# Side-chain replacements in an antibody Fv modelled against a DUF465 protein

The target was a small DUF465 domain-containing protein from Pseudomonadota. Its site was almost entirely helical, with a patch of leucine, isoleucine and methionine side chains beside a stretch rich in arginine and lysine.

Target sequence: MRDKIDTECFREYAKLRELRINHRDLDDLIDRLSHDPLVDQLRIRRLKKRRLILKDMITRLESDIIPDLDA

Starting Fv: VH: QVQLVQSGAEVKKPGSSVKVSCKASGGIAFIALYGWVRQAPGQGLEWVGSVIPFIGKANYARKFQGRVTITADKSSNIAYMELTSLRFEDTAVYYCARNDNESSSLLYEYLDERFNVWGQGTTVTVSS VL: QSALTQPPSASGSPGQSVTISCTGTYNDDDDDDDQSWYQQHAGKVPKLMIFEVSNRPSGVPDRFSGSKSGNTASLTVSGLQAEDEADYYCSSEDLDKDTYVFGGGTKLTVL

Folding the sequences together gives this model.
Amino acid sequence: MRDKIDTECFREYAKLRELRINHRDLDDLIDRLSHDPLVDQLRIRRLKKRRLILKDMITRLESDIIPDLDA
Amino acid sequence: QVQLVQSGAEVKKPGSSVKVSCKASGGIAFIALYGWVRQAPGQGLEWVGSVIPFIGKANYARKFQGRVTITADKSSNIAYMELTSLRFEDTAVYYCARNDNESSSLLYEYLDERFNVWGQGTTVTVSS
Amino acid sequence: QSALTQPPSASGSPGQSVTISCTGTYNDDDDDDDQSWYQQHAGKVPKLMIFEVSNRPSGVPDRFSGSKSGNTASLTVSGLQAEDEADYYCSSEDLDKDTYVFGGGTKLTVL
Repeated sequence: MRDKIDTECFREYAKLRELRINHRDLDDLIDRLSHDPLVDQLRIRRLKKRRLILKDMITRLESDIIPDLDA
Repeated sequence: QVQLVQSGAEVKKPGSSVKVSCKASGGIAFIALYGWVRQAPGQGLEWVGSVIPFIGKANYARKFQGRVTITADKSSNIAYMELTSLRFEDTAVYYCARNDNESSSLLYEYLDERFNVWGQGTTVTVSS
Repeated sequence: QSALTQPPSASGSPGQSVTISCTGTYNDDDDDDDQSWYQQHAGKVPKLMIFEVSNRPSGVPDRFSGSKSGNTASLTVSGLQAEDEADYYCSSEDLDKDTYVFGGGTKLTVL
């Protein structure tokens, strides 16, 4: 069977994949709404804030998943 | 259903510190925002601050800036609120709360300041 | 922005409608944020009743409705029932400061 380290890596890559999908979906939504003249601009601002937070999560997880070989 | 269980009641002297914990259990997405809200006896709700455990980012109400530290352990699903230099007016019930969206919905909706799940509250009494 | 202004009390008879107002003090910049309403019965934890101005969470009766005009949000409770007697708090997120704020609360009495 897989050891515990391989299982934890798999879970972290699964989280990263899910975060990337959500970021892409949110990015697409913001782009679509930005071309709609009827959309409340404060709604778009709130969505942009969420996108920034997702990007920060992705960046931090990418940094964590590839452990430094010096360790 | 996500459940939030807080640490027990505390009696503290003026000038000391208190650290309240909030453990999440149940059907949890790995993304969360935890809020801390207090309510003094006979008073209204007052937001203290919030944290996103995944990135460790905390925001605080201006009133508490410099006296409060909100942290989280993302691996154990526990959030903490520490309040220092306690005063009599800090006597309150301290709630943790979070957004929980149990439907198959978008992860970024868990990041909203939308408190639909609440802990049972932790009574902190500041008394000499 | 430290506070949202609510009337301290409101009342109505069973079957009537009552509206609770919530007015922001920085009206031009903050009036479109994620505005919510919470209900709190005596001795109980708060319950989210309305989010994003007018959305009801699952399990909240449709006799609770929210709206907003300018810097004033409103919670309307129609078909008032005895169980609606509680404290009601509005809240708002301040996107500029990354902060959240509650109103002072309104005690709703059912006559």

All structures were computed, and every binding effect below is a prediction drawn from them, not a measurement. Numbering is sequential along each chain. Binder residues are marked VH or VL, and unmarked residues belong to the target.

In the starting model, the VH loops covered the hydrophobic patch around Leu19, Ile53 and Met57, while acidic VL residues met Arg45 and Lys49. Each mutant was made from, and compared with, the best design so far, called the reference.

## VH isoleucine 52 to proline

Predicted binding was reduced after this replacement. Proline kept the contact with Ile53, but nearby VH Phe54 lost Leu61 while gaining a backbone hydrogen bond to Arg60. The rigid ring may have shifted CDR-H2 unfavorably.

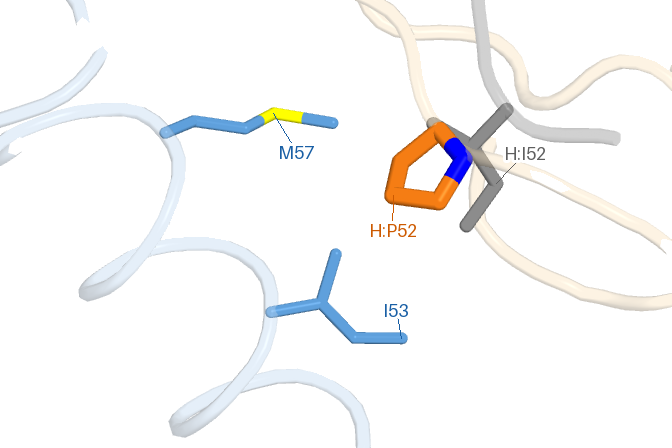
VH isoleucine 52 to proline beside Ile53 and Met57, with the old side chain gray, the new one orange and target residues blue. Throughout, dashed lines are the polar contacts of just the one model drawn; only those that persist from model to model count as bonds in the text.

## VH leucine 107 to isoleucine

This mutant showed a predicted loss in affinity relative to the reference. Isoleucine retained leucine's contacts with Glu18 and Asn22 in CDR-H3 and added Leu19, which VH Phe30 lost. Branching closer to the backbone may have fitted less well.

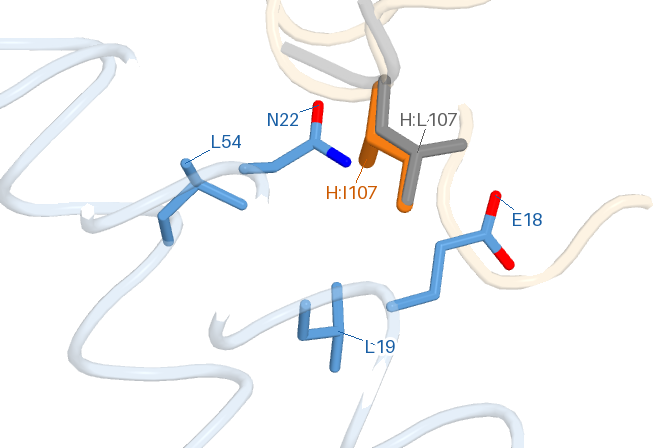
VH leucine 107 to isoleucine, with Glu18, Leu19, Asn22 and Leu54.

## VH isoleucine 31 to tryptophan

Tryptophan made the Fv bind worse in the model. Isoleucine had rested on Met57, whereas the indole lay against Lys15 and Leu61. VH Phe30 lost Lys15 and Leu19, and VH Phe54 also lost Leu19, suggesting that the large ring displaced its neighbors.

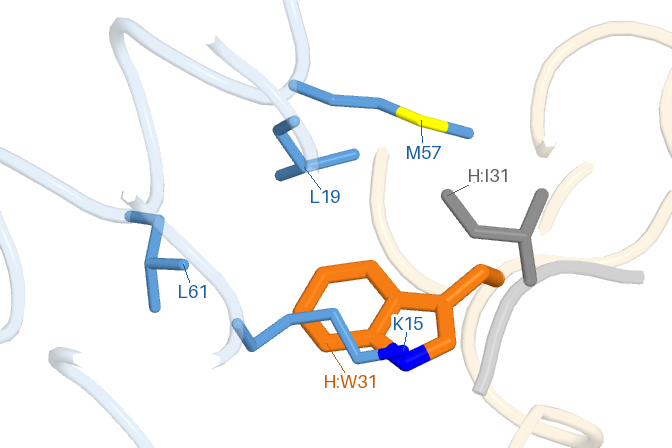
VH isoleucine 31 to tryptophan, with Lys15, Leu19, Met57 and Leu61.

## VH isoleucine 31 to valine

With valine, predicted affinity was higher, and this mutant became the reference. The Met57 contact survived, and VH Leu107 gained Leu19. Together with the tryptophan result, this suggested a tight space in CDR-H1 suited to a small hydrophobic group.

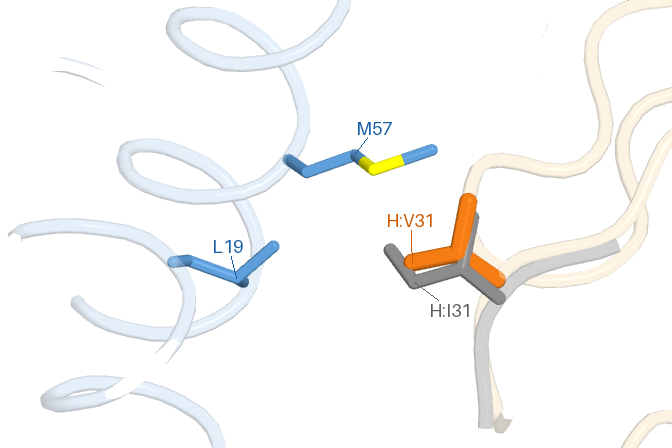
VH isoleucine 31 to valine, with Leu19 and Met57.

## VH arginine 114 to lysine

This replacement yielded an Fv predicted to grip about as firmly as the reference, and it was not kept. Arginine had sat near the like-charged Arg50, while lysine made no lasting contact. Neither that relief nor a new salt bridge from VL Glu93 to Arg46 brought a net benefit.

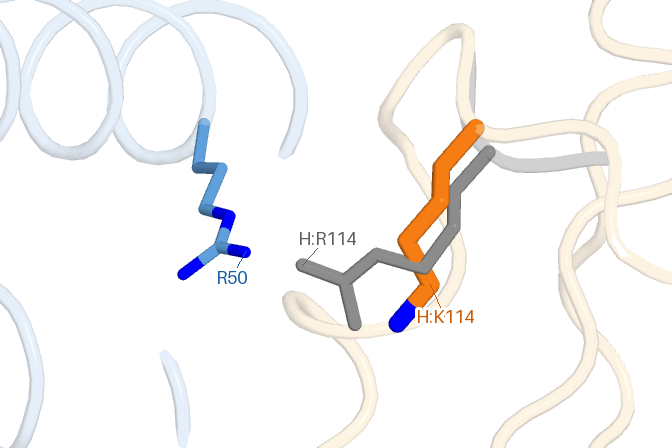
VH arginine 114 to lysine, with Arg50.

## VH phenylalanine 54 to tryptophan, VL aspartate 32 to glutamate and VL aspartate 98 to tyrosine

These replacements severely compromised predicted affinity. The tryptophan kept Met57 and Leu61 but lost Leu19, and the glutamate touched Arg45 instead of Leu42. The tyrosine lay against Lys49, where aspartate had formed a salt bridge. Both added bulk and lost charge pairing were plausible causes, but they could not be separated.

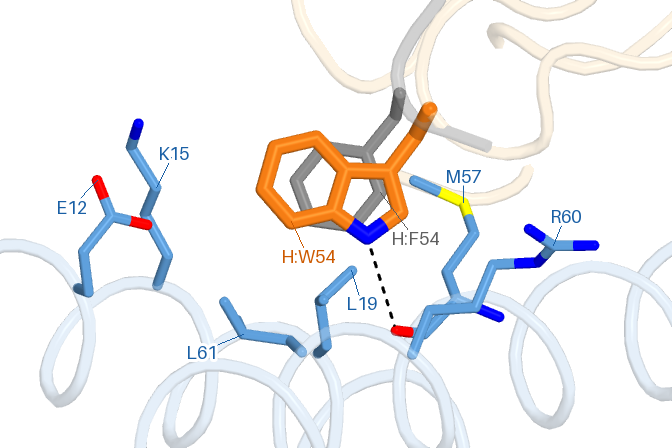
VH phenylalanine 54 to tryptophan, with Glu12, Lys15, Leu19, Met57, Arg60 and Leu61.

## VL aspartate 34 to lysine

Predicted binding was essentially unchanged, and the reference stood. The charge reversal in CDR-L1 removed a salt bridge to Arg46, but VL Asp32 and VL Glu93 took up that arginine, the latter leaving Lys49. The surrounding acids apparently compensated.

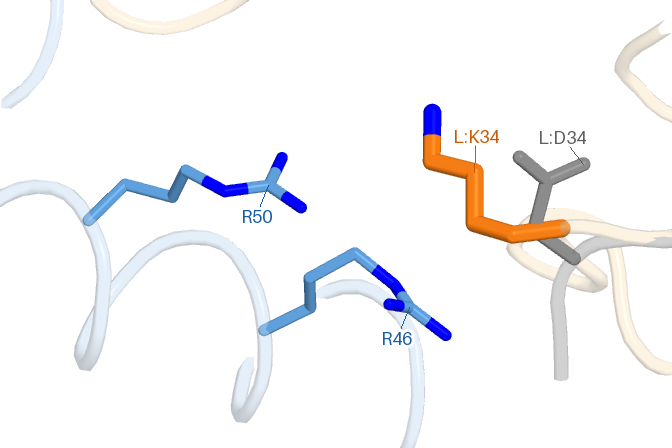
VL aspartate 34 to lysine, with Arg46 and Arg50, the old binder laid onto the new pose.

## VH phenylalanine 54 to leucine

This mutant showed a predicted gain in affinity and became the reference. Phenylalanine had touched Leu19, Met57 and Leu61, whereas leucine kept only Met57. Framework residue VH Lys74, however, formed a salt bridge with Asp64. The smaller side chain may have let the Fv settle into that pairing.

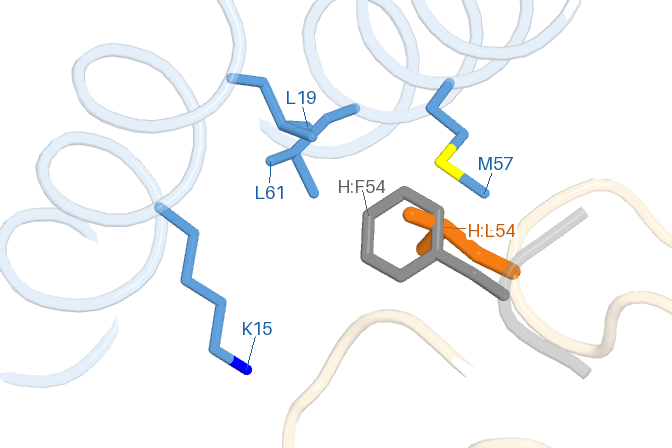
VH phenylalanine 54 to leucine, with Lys15, Leu19, Met57 and Leu61.

## VH leucine 107 to valine, VH leucine 111 to alanine and VL aspartate 96 to glutamine

The combination made the Fv bind far worse in the model. Valine no longer packed against Glu18 or Asn22, though the backbone hydrogen bond to Asn22 held. Alanine kept Ile53 but lost Arg50 and Met57, and glutamine gave up the Arg45 salt bridge. Each replacement removed something, so none could be singled out.

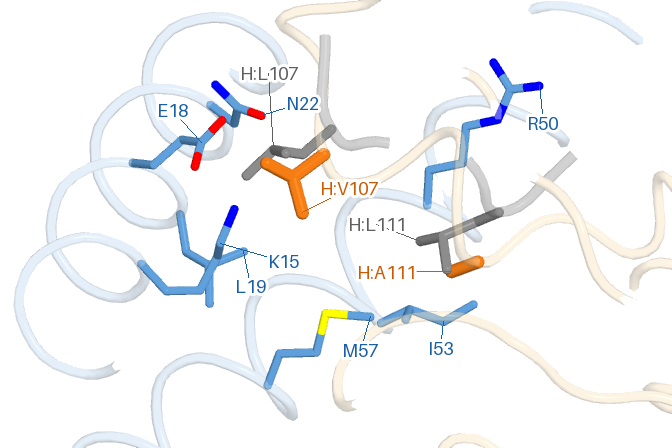
VH leucine 107 to valine and VH leucine 111 to alanine, with Lys15, Glu18, Leu19, Asn22, Arg50, Ile53 and Met57.

## VH phenylalanine 30 to tyrosine, VH leucine 107 to isoleucine and VH tyrosine 108 to tryptophan

Predicted affinity was lower, although all three positions kept their contacts and added more. The new tyrosine hydrogen-bonded to Glu18, the isoleucine reached Leu54, and the tryptophan extended to Asn22 and Asp25. VH Ile55 lost its backbone hydrogen bond to Arg60. The isoleucine, previously unfavorable alone, may have contributed.

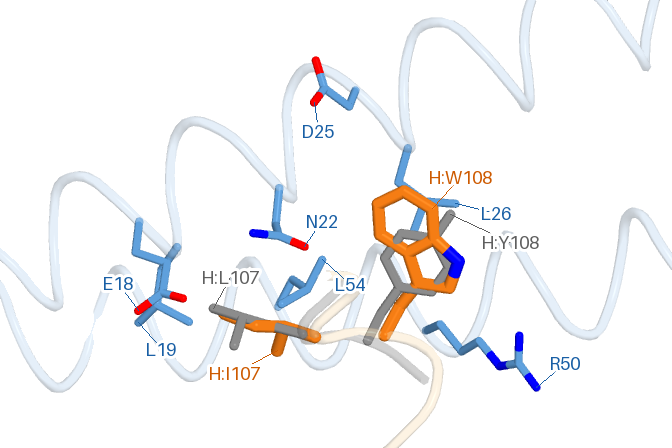
VH tyrosine 108 to tryptophan and VH leucine 107 to isoleucine, with Glu18, Leu19, Asn22, Asp25, Leu26, Arg50 and Leu54.

## VH leucine 54 to tryptophan, VH serine 105 to leucine and VH tyrosine 108 to isoleucine

This mutant was predicted to grip far less firmly. In the reference, the leucine met Met57, the serine grazed Asn22, and the tyrosine spanned Leu26, Arg50 and Leu54. The mutant could not be placed reliably on the target, so its contacts offered no explanation.

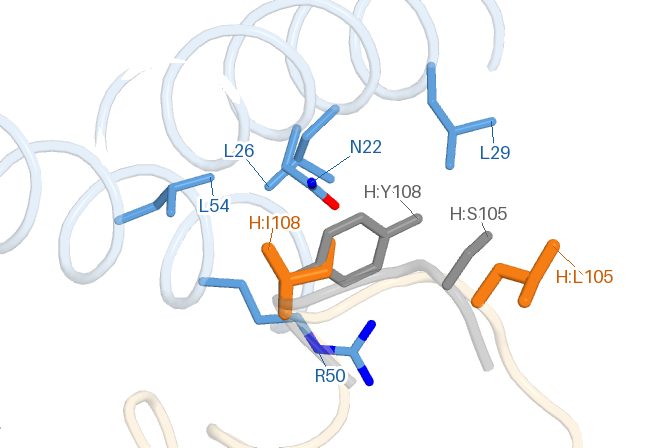
VH tyrosine 108 to isoleucine and VH serine 105 to leucine, with Asn22, Leu26, Leu29, Arg50 and Leu54.

## VH aspartate 112 to threonine, VL aspartate 30 to leucine and VL leucine 95 to alanine

These replacements compromised predicted affinity. Threonine lost the aspartate's salt bridges to Arg46 and Arg50. Alanine traded packing along Arg45, Arg46 and Lys49 for a backbone hydrogen bond to Arg45. VL position 30 stayed clear of the target, making the other two changes the likelier causes.

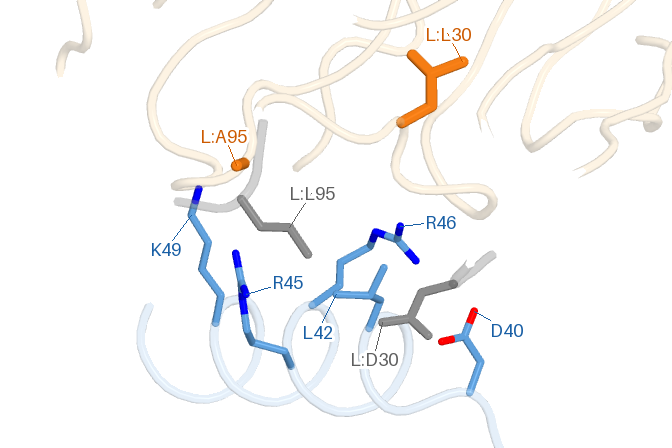
VL leucine 95 to alanine and VL aspartate 30 to leucine, with Asp40, Leu42, Arg45, Arg46 and Lys49.

## VH leucine 107 to tyrosine

Predicted binding was reduced. Tyrosine preserved the contacts with Glu18, Leu19 and Asn22 and added a hydrogen bond to Glu18. The contacts did not explain the loss, though the flat ring may have fitted less comfortably than leucine.

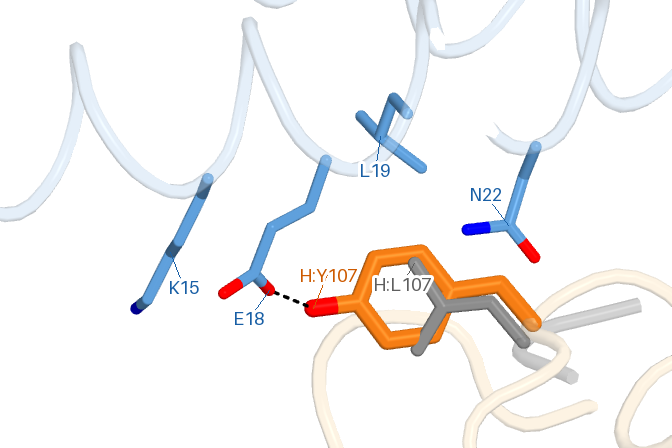
VH leucine 107 to tyrosine, with Lys15, Glu18, Leu19 and Asn22.

## VH leucine 107 to aspartate

This mutant showed a large predicted loss in affinity and had no dependable binding pose. In leucine's place, a carboxylate would have faced both acidic Glu18 and hydrophobic Leu19, probably incurring repulsion and a cost for shedding water.

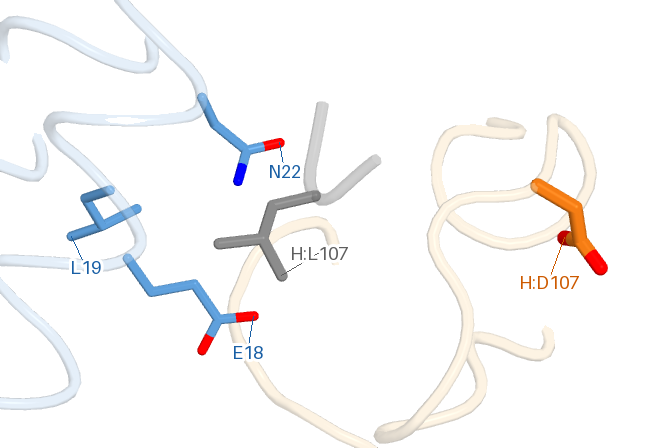
VH leucine 107 to aspartate, with Glu18, Leu19 and Asn22, the mutant laid onto the reference pose.

## VL aspartate 30 to glutamate

Glutamate left the Fv binding much as before in the model and was not kept. Neither side chain engaged the target consistently, and the charge was conserved.

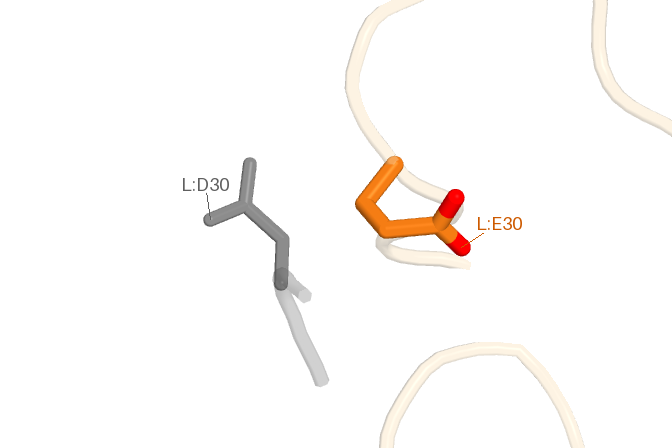
VL aspartate 30 to glutamate, with no target residue near enough to be drawn.

## VH isoleucine 28 to arginine, VH phenylalanine 30 to tryptophan and VH alanine 58 to threonine

Predicted affinity was higher, and all three replacements entered the reference. Arginine formed a salt bridge with Glu18 from a previously unengaged position. Tryptophan kept the contacts with Lys15 and Leu19, and threonine, like alanine, stayed off the target. VH Ser105 also gained a backbone hydrogen bond to Asn22. The new charge pair was a plausible contributor, but no mutant isolated it.

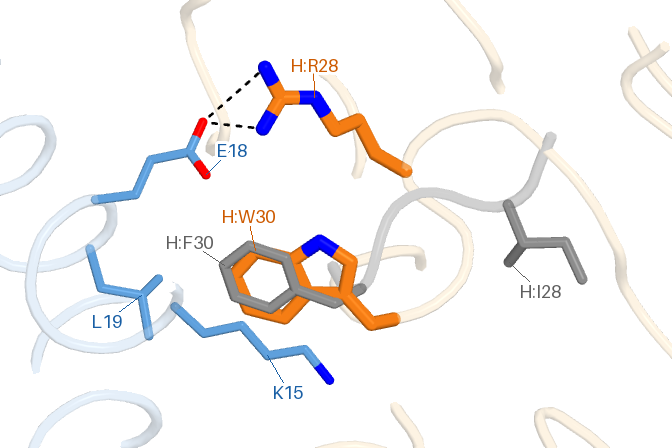
VH phenylalanine 30 to tryptophan and VH isoleucine 28 to arginine, with Lys15, Glu18 and Leu19.

## VH leucine 54 to lysine

This replacement yielded an Fv predicted to grip far less firmly. In the current reference, leucine touched both Met57 and Leu61. Lysine kept Met57 and paired with Glu12, but the Leu61 contact and the bridge from VH Lys74 to Asp64 disappeared. A charge was apparently poorly tolerated on this hydrophobic surface, even with a partner.

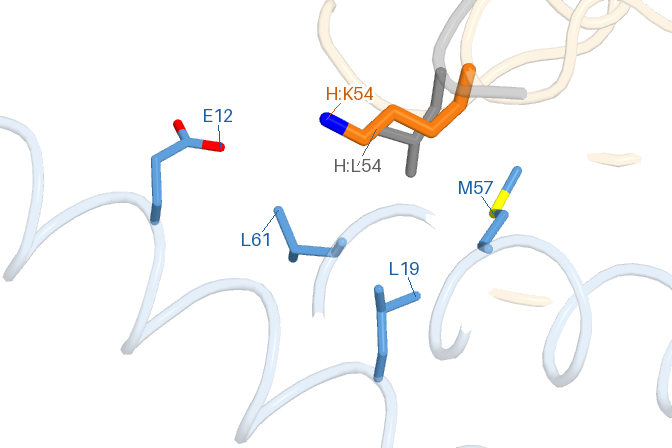
VH leucine 54 to lysine, with Glu12, Leu19, Met57 and Leu61.

## VH serine 105 to proline

Proline spared predicted affinity without improving it and was not kept. The hydrogen bond to Asn22 persisted, consistent with its being made by the backbone and not the serine hydroxyl.

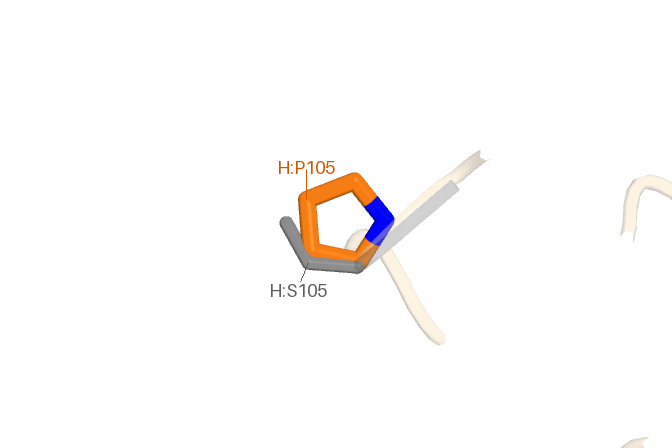
VH serine 105 to proline, with no target residue near enough to be drawn.

## The final design and the target's preferences

The best design carried five replacements, all in VH: isoleucine 28 to arginine, phenylalanine 30 to tryptophan, isoleucine 31 to valine, phenylalanine 54 to leucine and alanine 58 to threonine. Its predicted binding was far better than that of the starting Fv, and its interface was modelled with confidence.

Final Fv: VH: QVQLVQSGAEVKKPGSSVKVSCKASGGRAWVALYGWVRQAPGQGLEWVGSVIPLIGKTNYARKFQGRVTITADKSSNIAYMELTSLRFEDTAVYYCARNDNESSSLLYEYLDERFNVWGQGTTVTVSS VL: QSALTQPPSASGSPGQSVTISCTGTYNDDDDDDDQSWYQQHAGKVPKLMIFEVSNRPSGVPDRFSGSKSGNTASLTVSGLQAEDEADYYCSSEDLDKDTYVFGGGTKLTVL

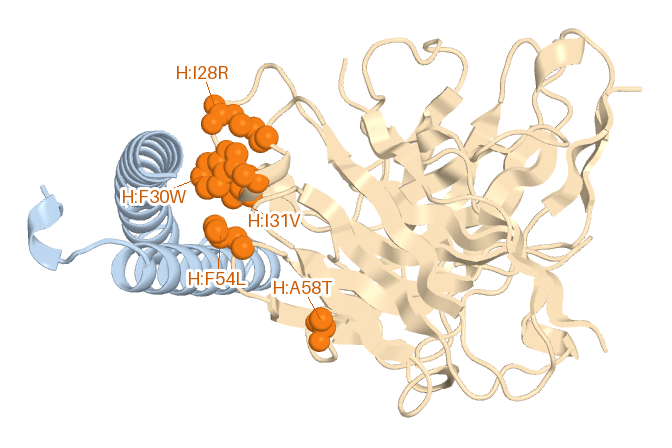
The final complex, with the target pale blue, the binder pale orange and side chains differing from the start as orange spheres.

On the hydrophobic patch, the predictions favored modest aliphatic side chains: VH Val31 and VH Leu54 against Met57, and VH Leu107 against Leu19. VH Ile52, VH Ile55 and VH Leu111 completed the cover over Ile53 and Met57. Aromatic rings sat at VH Trp30, over Lys15 and Leu19, and VH Tyr108, over Leu26, Arg50 and Leu54.

Around the patch, the favored design paired opposite charges. VH Arg28 met Glu18, VH Lys74 met Asp64, and VH Asp112 met Arg46 and Arg50. VL Asp96 and VL Asp98 held Arg45 and Lys49, with VL Leu95 packed against Arg46. These positions were changed only in combination, if at all, so their individual worth remained uncertain.

The predictions disfavored a large ring at VH 31, proline at VH 52, lysine at VH 54 and every tested alternative to leucine at VH 107, especially aspartate. Overall, they favored a close hydrophobic fit with charges at its rim over simply adding contacts.